# Antibody Fv variants against Streptomyces Imm1

An arginine closes the target sequence, offering a binder both a positive charge and a long side chain to pack against. The target was the Streptomyces immunity protein Imm1, and the binder was an antibody Fv.

Target sequence: MSTASEVRSLSVCARWHDGLVADLERIAAEITAYVRALDESTTLRHHFRHADEEGGLWYIEAVPDRGELTVIKQAELTSAGQLHRYSWEHLEDEHGGLTDRAIDPEEDPLEAIPVEEFQRVWTR

Starting Fv: VH: EVQLVQSGAEVKKPGSSVKVSCKASGYTFTNYWISWVRQAPGQGLEWMGEIRPGLGITYYAQKFQGRVTITADESTSTAYMELSSLRSEDTAVYYCARTSVGDFFPFEYWGQGTLVTVSS VL: NFMLTQPHSVSESPGKTVTISCTRSSGSIGSESVQWYQQRPGSAPTTVIYRNSERPSGVPDRFSGSIDSSSNSASLTISGLKTEDEADYYCQSGDIGSLDTVFGGGTKLTVL

The two are predicted to dock like this:
Amino acid sequence: MSTASEVRSLSVCARWHDGLVADLERIAAEITAYVRALDESTTLRHHFRHADEEGGLWYIEAVPDRGELTVIKQAELTSAGQLHRYSWEHLEDEHGGLTDRAIDPEEDPLEAIPVEEFQRVWTR
Amino acid sequence: EVQLVQSGAEVKKPGSSVKVSCKASGYTFTNYWISWVRQAPGQGLEWMGEIRPGLGITYYAQKFQGRVTITADESTSTAYMELSSLRSEDTAVYYCARTSVGDFFPFEYWGQGTLVTVSS
Amino acid sequence: NFMLTQPHSVSESPGKTVTISCTRSSGSIGSESVQWYQQRPGSAPTTVIYRNSERPSGVPDRFSGSIDSSSNSASLTISGLKTEDEADYYCQSGDIGSLDTVFGGGTKLTVL
């Protein structure tokens, strides 16, 4: 199970009910606006890398947000070299989505990386 | 049609520098990474570094850090690789190569290669 | 880093099938994608297989790629050999941790 599945769950539920679809679209718009505001207003950024069980790598950019670290950019590099990127511009697709879980560097198996390493992946 | 056309062969003395050019056509130059790869006679391929011309971002293989400089000129759609403090083991054919967007490792298009010979 | 080991040379007759191996020295062959390049004498390399088994447009379907985790190797298979297939062939994989490229030593294919 990947963290990307959490975002996709909201999309799957939307098929059943027109009112439910409108609510999910509104929720996605609220997430987009929130993450965009963080991206545009925050200068202090943290970057991490995490190896998944399938041999791929996860790269994230996170910002301080009310005492936690909120992920604003997420790149998933598969072992086959495919790159899937998520941000407020692209919250989800059939391959995954931007996590809404706060990052805890002390509990999560994340390696801190320099911004240069993150940017090399993100700009592909 | 995508093309990468490189400058001609060069003969250099040890201790000097060489600058090889790679002119791109048939695509939007600033949207793709260009790598430099070399091949010594009878040897395999060795990656040297890369540039994203639109962003001006460069990365170098650790072996070449400090000796290689990769640049790009957007107005001429041309990438450059300069290798300094040349030694005889730097004798090789030097290639430029382009990747596709969203793929990290495949080199889709290659230049024709530039032979650099370093001899006393 | 790891190494990719290829046989120095292979040969086979026109119309037959050849397989070129690419063995990874440490870590799993399946953890990073494998590409295959063809290099004819005096020419730049061209891609014949990427992402382990995919063919670029214009590459004949007689070229195929595969991964074998039990031998920790990748293979390029060329069926229906033609004389124009005579070339050097290189496997390549990435080093995800450093994002550097690792090439195999190359295999000279002779079609006799």
């Amino acid at each position: 199970m990947s963290t990307a599945s959490e975002v996709r769950s909201l999309s799957v539920c939307a098929r059943w009910h027109d009112g439910l679809v409108a609510d999910l679209e509104r929720i996605a718009a609220e997430i987009t606006a929130y993450v965009r505001a963080l991206d545009e207003s925050t200068t202090l950024r943290h970057h991490f890398r995490h190896a998944d069980e399938e041999g791929g790598l996860w790269y994230i950019e996170a910002v301080p947000d009310r005492g936690e670290l909120t992920v604003i950019k997420q790149a998933e590099l598969t072992s086959a070299g495919q790159l899937h990127r998520y941000s407020w511009e692209h919250l989800e697709d059939e391959h995954g989505g931007l996590t809404d879980r706060a990052i805890d560097p002390e509990e999560d198996p994340l390696e801190a990386i320099p911004v240069e390493e993150f940017q090399r992946v993100w700009t592909r | 049609e995508v093309q990468l056309v490189q400058s001609g062969a060069e003969v250099k003395k040890p201790g000097s520098s060489v600058k090889v050019s790679c002119k791109a056509s048939g695509y939007t130059f600033t949207n793709y990474w260009i790598s430099w790869v070399r091949q010594a006679p009878g040897q395999g391929l060795e990656w040297m570094g890369e540039i994203r011309p639109g962003l001006g971002i460069t990365y170098y293989a650790q072996k070449f850090q400090g000796r290689v400089t990769i640049t790009a000129d957007e107005s001429t759609s041309t990438a450059y690789m300069e290798l300094s403090s040349l030694r005889s083991e730097d004798t090789a054919v030097y290639y430029c190569a382009r990747t596709s967007v969203g793929d990290f490792f495949p080199f889709e298009y290659w230049g024709q290669g530039t032979l650099v010979t370093v001899s006393s | 880093n790891f190494m990719l080991t290829q046989p120095h040379s292979v040969s086979e007759s026109p119309g037959k099938t050849v397989t070129i191996s690419c063995t990874r020295s440490s870590g799993s062959i399946g953890s990073e994608s494998v590409q295959w390049y063809q290099q004819r004498p005096g020419s730049a390399p061209t891609t014949v297989i990427y992402r382990n088994s995919e063919r670029p447009s214009g590459v004949p379907d007689r070229f195929s790629g595969s991964i074998d985790s039990s031998s920790n190797s990748a293979s390029l298979t060329i069926s229906g050999l033609k004389t124009e297939d005579e070339a050097d062939y290189y496997c390549q994989s990435g080093d995800i941790g450093s994002l550097d490229t690792v090439f195999g030593g190359g295999t000279k294919l002779t079609v006799l």

All structures and effects described here came from computational prediction, and none was measured. Binder residues carry the prefix H: or L: for the heavy or light chain, and unprefixed residues belong to Imm1. Numbering is sequential along each chain and follows no antibody scheme.

In the starting model, the Fv gathered around Arg120, Thr123 and the terminal Arg124, and also met a loop and strand running from Ser79 to Leu83. Each candidate was made from the incumbent, the best design up to that point, and compared with it.

## H:Gly102Leu

When H:Gly102Leu was introduced, predicted binding weakened. This CDR-H3 glycine had formed a main-chain hydrogen bond with the backbone of Leu83, and the leucine variant could not be placed reliably on Imm1. Glycine allows close approach and backbone angles that other residues resist, so a bulky side chain may have disturbed the pairing. The starting design remained the incumbent.

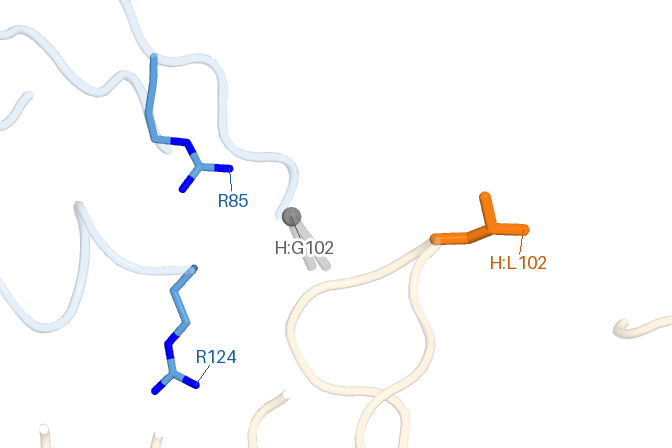
H:Gly102Leu overlaid on the earlier pose, with the old residue in gray, the new side chain in orange, and target residues Arg85 and Arg124 in blue. In every panel, a dashed line is a polar contact in that particular model; the text counts only contacts that most of the models share.

## L:Leu99Phe

Against Imm1, the L:Leu99Phe candidate was a worse predicted binder than the incumbent. The CDR-L3 leucine had rested against Arg120 and hydrogen-bonded to it through its backbone. With phenylalanine, the binding arrangement was uncertain. Both side chains are hydrophobic, which suggests that the size or shape of the ring was at fault. Leucine was kept.

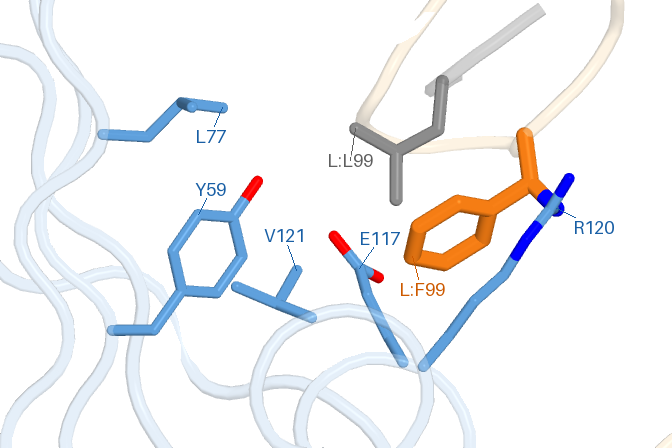
L:Leu99Phe with target residues Tyr59, Leu77, Glu117, Arg120 and Val121.

## L:Ser98Glu

The mutation L:Ser98Glu was classed as reducing predicted affinity. The backbone of this CDR-L3 serine had hydrogen-bonded to Arg120, whereas the glutamate variant gave no dependable complex. An acid near an arginine can look attractive, but a main-chain contact does not mean that the side chain points at the partner. The longer, charged residue may have unsettled the loop, and it was dropped.

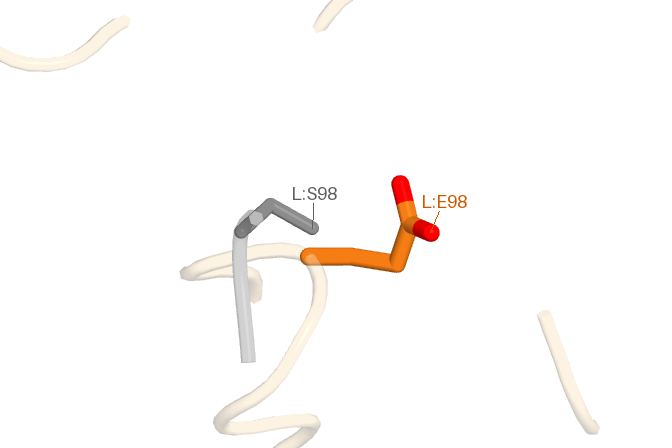
L:Ser98Glu, with no target residue near enough to be drawn.

## H:Thr99Asp

Variant H:Thr99Asp behaved as a compromised binder in the model. The threonine, at the start of CDR-H3, had only grazed Arg124. The aspartate variant had no trustworthy placement, so there was no evidence of a new salt bridge. A charge at the base of the loop may have been hard to accommodate, although the contacts did not establish a cause. Threonine stayed.

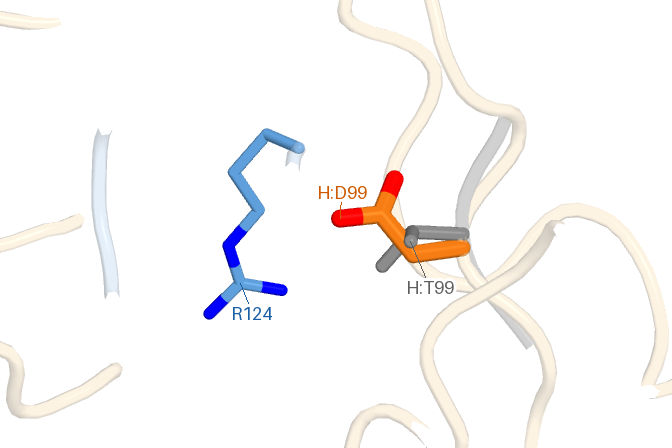
H:Thr99Asp overlaid on the earlier pose, beside target Arg124.

## L:Glu32Val

Introduced into CDR-L1, L:Glu32Val was an improvement for predicted binding. The glutamate had made only marginal contact with Ser79, while the valine formed a backbone-to-backbone hydrogen bond with it. Elsewhere, H:Ile57 came to rest against Glu116, H:Tyr59 bonded to the backbone of Glu117, and the backbone of H:Phe104 bonded to Arg124.

Because the new bond at Ser79 used the main chain, valine probably acted indirectly, perhaps by favoring a suitable loop shape or by removing an unhelpful charge. This candidate became the incumbent.

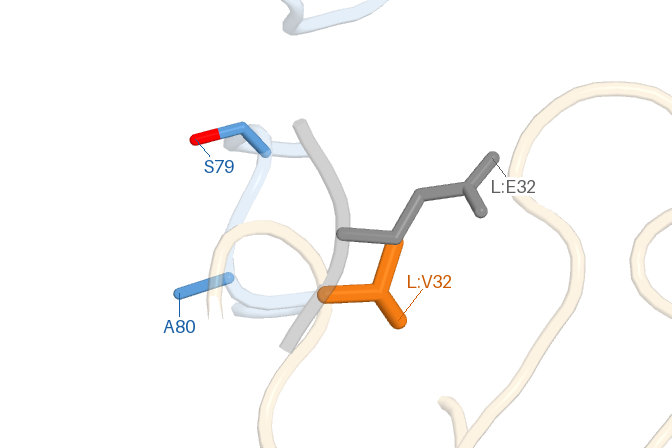
L:Glu32Val with target residues Ser79 and Ala80.

## L:Ser98Trp

With L:Ser98Trp in the binder, predicted binding fell sharply. Serine had supplied a backbone hydrogen bond to Arg120, and the tryptophan variant had no well-defined position on Imm1. Both an acidic and an aromatic replacement had now fared poorly, suggesting that this part of CDR-L3 preferred a small residue. The incumbent was unchanged.

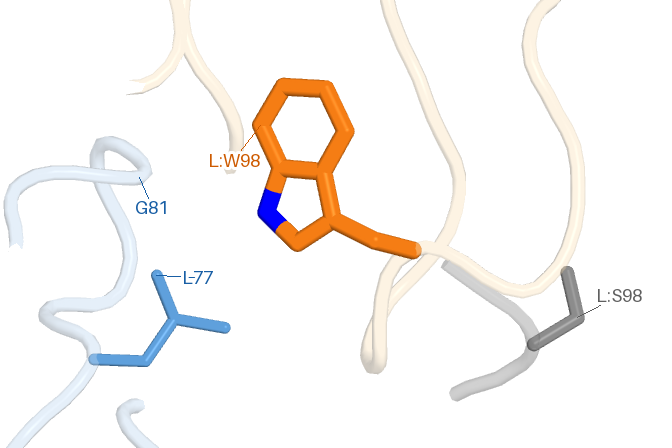
L:Ser98Trp overlaid on the earlier pose, with target residues Leu77 and Gly81.

## H:Ile57Leu/L:Ser33Asp

The H:Ile57Leu/L:Ser33Asp candidate was a better predicted binder of Imm1 than the incumbent. In CDR-H2, leucine lay against Glu116 and Gln119, as isoleucine had. In CDR-L1, aspartate preserved the packing and main-chain pairing with Ala80, but traded serine's additional bond to the Ala80 backbone for a hydrogen bond to Gln82. L:Ile96 also gained contact with Ser79, while L:Val32 lost its backbone bond to that residue.

A carboxylate is a good acceptor for a glutamine amide, making the Gln82 bond a plausible contributor. Neither mutation was tested alone, however, so the credit could not be divided. Both were carried forward.

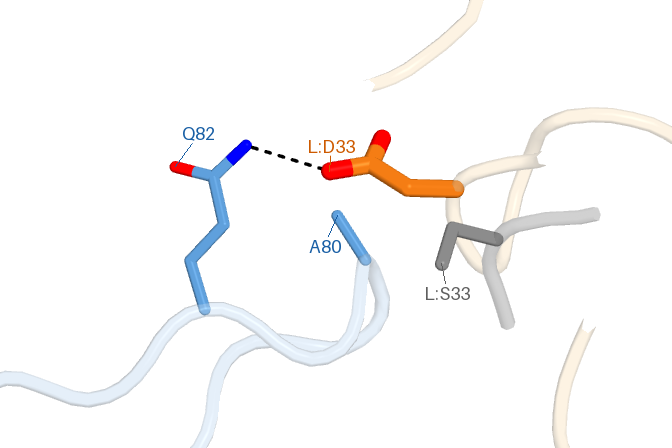
The L:Ser33Asp mutation with target residues Ala80 and Gln82.

## H:Phe105Asn/L:Asp33Phe

The double mutation H:Phe105Asn/L:Asp33Phe was classed as strongly reducing computed affinity. The CDR-H3 phenylalanine had covered Gly81, and the CDR-L1 aspartate had engaged Ala80 and Gln82 on either side of it. No reliable complex emerged after the changes.

Glycine leaves its backbone exposed for a ring to lie on, a role that asparagine fills poorly, and phenylalanine cannot reproduce aspartate's side-chain hydrogen bond. Either loss, or both, could have caused the drop. Neither mutation was kept.

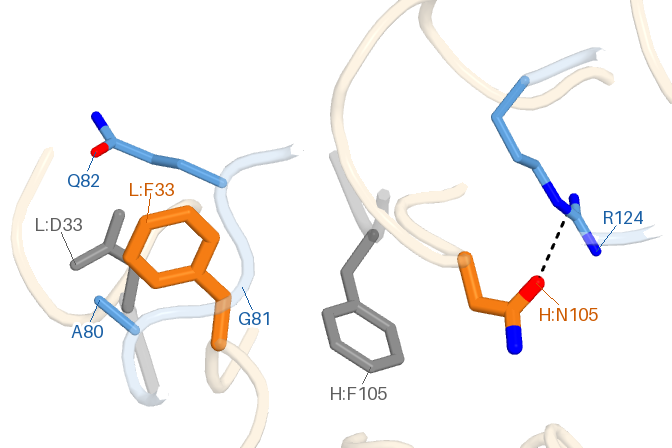
H:Phe105Asn/L:Asp33Phe with target residues Ala80, Gly81, Gln82 and Arg124.

## H:Glu50Asn

Variant H:Glu50Asn behaved as a severely compromised binder in the prediction. This CDR-H2 glutamate had formed salt bridges with both Arg120 and Arg124, and the asparagine variant could not be positioned with any certainty. Being shorter and neutral, asparagine presumably left the two arginines without their shared countercharge. Glutamate was retained.

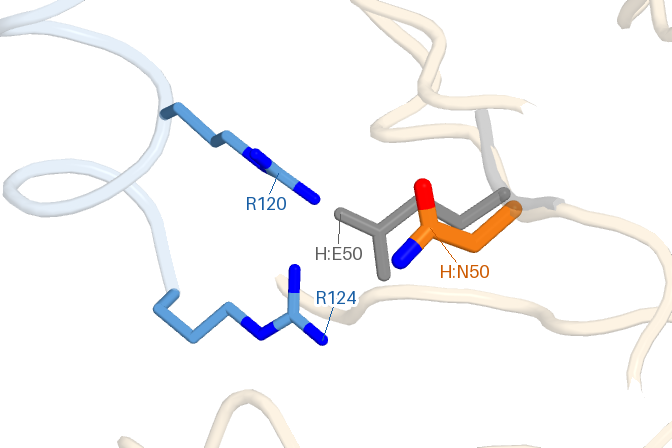
H:Glu50Asn overlaid on the earlier pose, with target residues Arg120 and Arg124.

## H:Pro106Leu

Introduced into CDR-H3, H:Pro106Leu was a gain for modelled binding. Neither proline nor leucine made consistent contact with Imm1. The differences appeared elsewhere: the backbone of H:Val101 gained a hydrogen bond to Arg85, and that of L:Leu99 lost its bond to Arg120.

Removing proline's backbone constraint may have let the loop settle differently, though this exchange of bonds did not by itself explain the gain. The candidate became the incumbent.

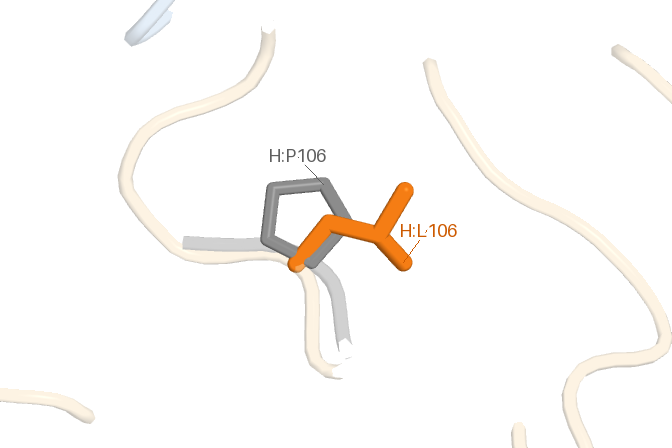
H:Pro106Leu, with no target residue within drawing range.

## H:Val101Gln

When H:Val101Gln was added, predicted binding improved. Glutamine kept the backbone hydrogen bond from this CDR-H3 position to Arg85 and also packed against Arg124. Its longer, flexible side chain probably reached a surface that valine could not, with a polar tip suited to the charged surroundings. The mutation was carried forward.

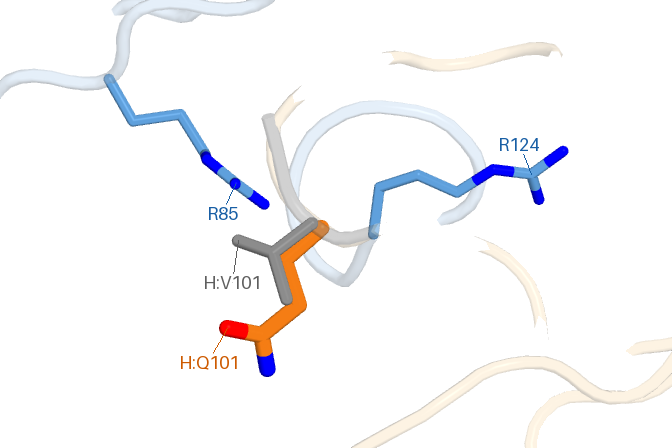
H:Val101Gln with target residues Arg85 and Arg124.

## L:Ser31Ile

Against Imm1, the L:Ser31Ile candidate was predicted to bind about as well as the incumbent. The CDR-L1 serine had paired its backbone with that of Ala80, whereas isoleucine only brushed Ser79 and Ala80. That bond appeared dispensable, perhaps because L:Asp33 also held this loop in the incumbent. Serine stayed.

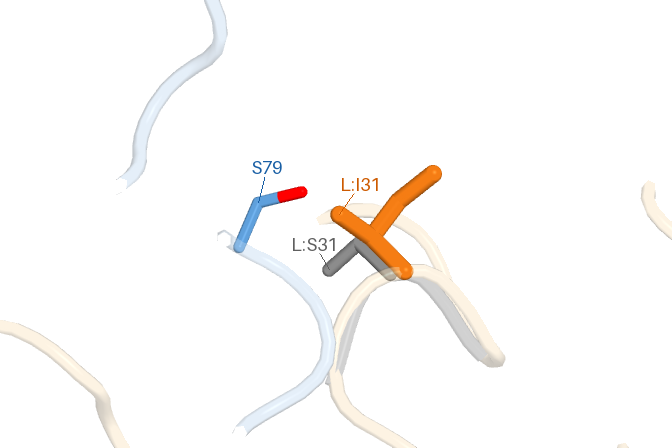
L:Ser31Ile beside target Ser79.

## H:Asn31Ser

The mutation H:Asn31Ser was classed as neutral for predicted affinity. The CDR-H1 asparagine had made glancing contact with Thr123, and serine had no persistent partner. Exchanging small polar residues at the rim apparently left little to gain or lose, and the incumbent stood.

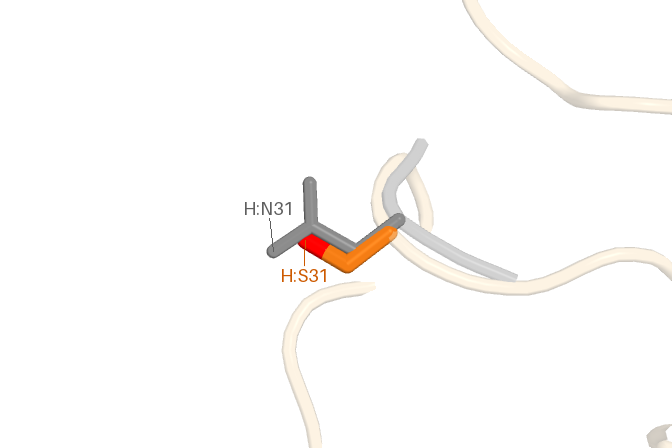
H:Asn31Ser, with no target residue close enough to appear.

## H:Thr99Gln

Variant H:Thr99Gln behaved in the model as roughly equivalent to the incumbent. Like threonine, glutamine only skimmed Arg124. Tolerance of this larger, neutral residue suggested that aspartate's earlier problem had been charge or geometry more than bulk, although the two were tested in different backgrounds. The mutation was not adopted.

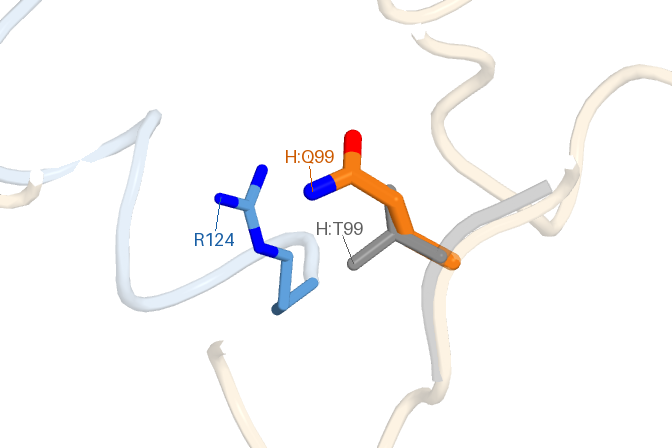
H:Thr99Gln beside target Arg124.

## H:Glu50Tyr

Introduced into CDR-H2, H:Glu50Tyr was a major setback for predicted binding. It removed the carboxylate that had bridged Arg120 and Arg124, and no credible binding arrangement remained. Aromatic rings can stack with arginine, but both tyrosine and the smaller asparagine had done very poorly here, pointing to the lost negative charge as the likely common cause. Glutamate stayed.

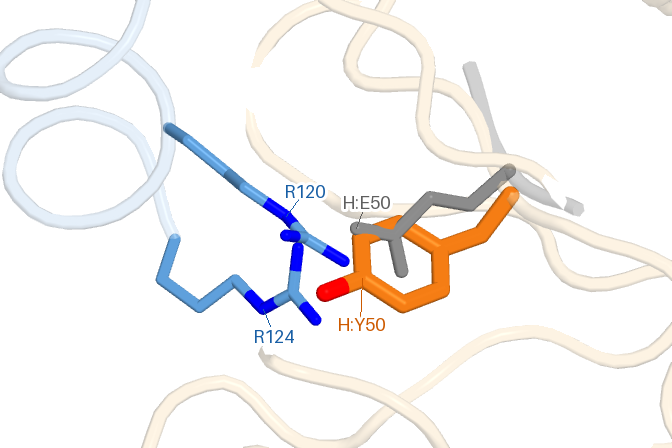
H:Glu50Tyr overlaid on the earlier pose, with target residues Arg120 and Arg124.

## H:Ile57Leu/H:Val101Gln/H:Pro106Leu/L:Glu32Val/L:Ser33Asp

The best design overall combined these five mutations. It was predicted to bind far better than the starting Fv, and its interface was modelled with confidence.

Final Fv: VH: EVQLVQSGAEVKKPGSSVKVSCKASGYTFTNYWISWVRQAPGQGLEWMGEIRPGLGLTYYAQKFQGRVTITADESTSTAYMELSSLRSEDTAVYYCARTSQGDFFLFEYWGQGTLVTVSS VL: NFMLTQPHSVSESPGKTVTISCTRSSGSIGSVDVQWYQQRPGSAPTTVIYRNSERPSGVPDRFSGSIDSSSNSASLTISGLKTEDEADYYCQSGDIGSLDTVFGGGTKLTVL

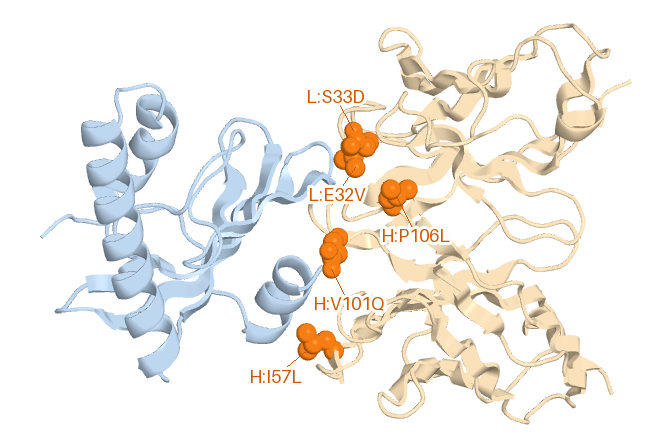
The whole final complex, with Imm1 in pale blue, the Fv in pale orange and the side chains that differ from the start as orange spheres.

## What Imm1 wanted from a binder

The predictions favored an acidic side chain, H:Glu50, shared by Arg120 and Arg124 and surrounded by residues that packed along the arginines: aromatic H:Trp33, H:Tyr59 and H:Phe104, aliphatic L:Leu99, and the long, polar H:Gln101. Nearby, H:Arg52 hydrogen-bonded to Thr123, while H:Leu55 and H:Leu57 lay against the helix. Several of these residues were never varied, so their roles rested on modelled contacts alone.

Along Ser79 to Arg85, the favored design relied heavily on backbone hydrogen bonds, including those from H:Gly102 to Leu83, H:Phe104 to Gly81 and H:Gln101 to Arg85. It also placed the ring of H:Phe105 over Gly81, a small hydrogen-bond acceptor, L:Asp33, beside Gln82, and hydrophobic L:Ile96 against Leu57, Leu77 and Ser79. Aliphatic L:Val32 and H:Leu106 seemed to help indirectly.

The predictions argued against neutral replacements for H:Glu50, added bulk at H:Gly102 or L:Ser98, a ring in place of L:Leu99, an acid in place of H:Thr99, and giving up H:Phe105 and L:Asp33 together.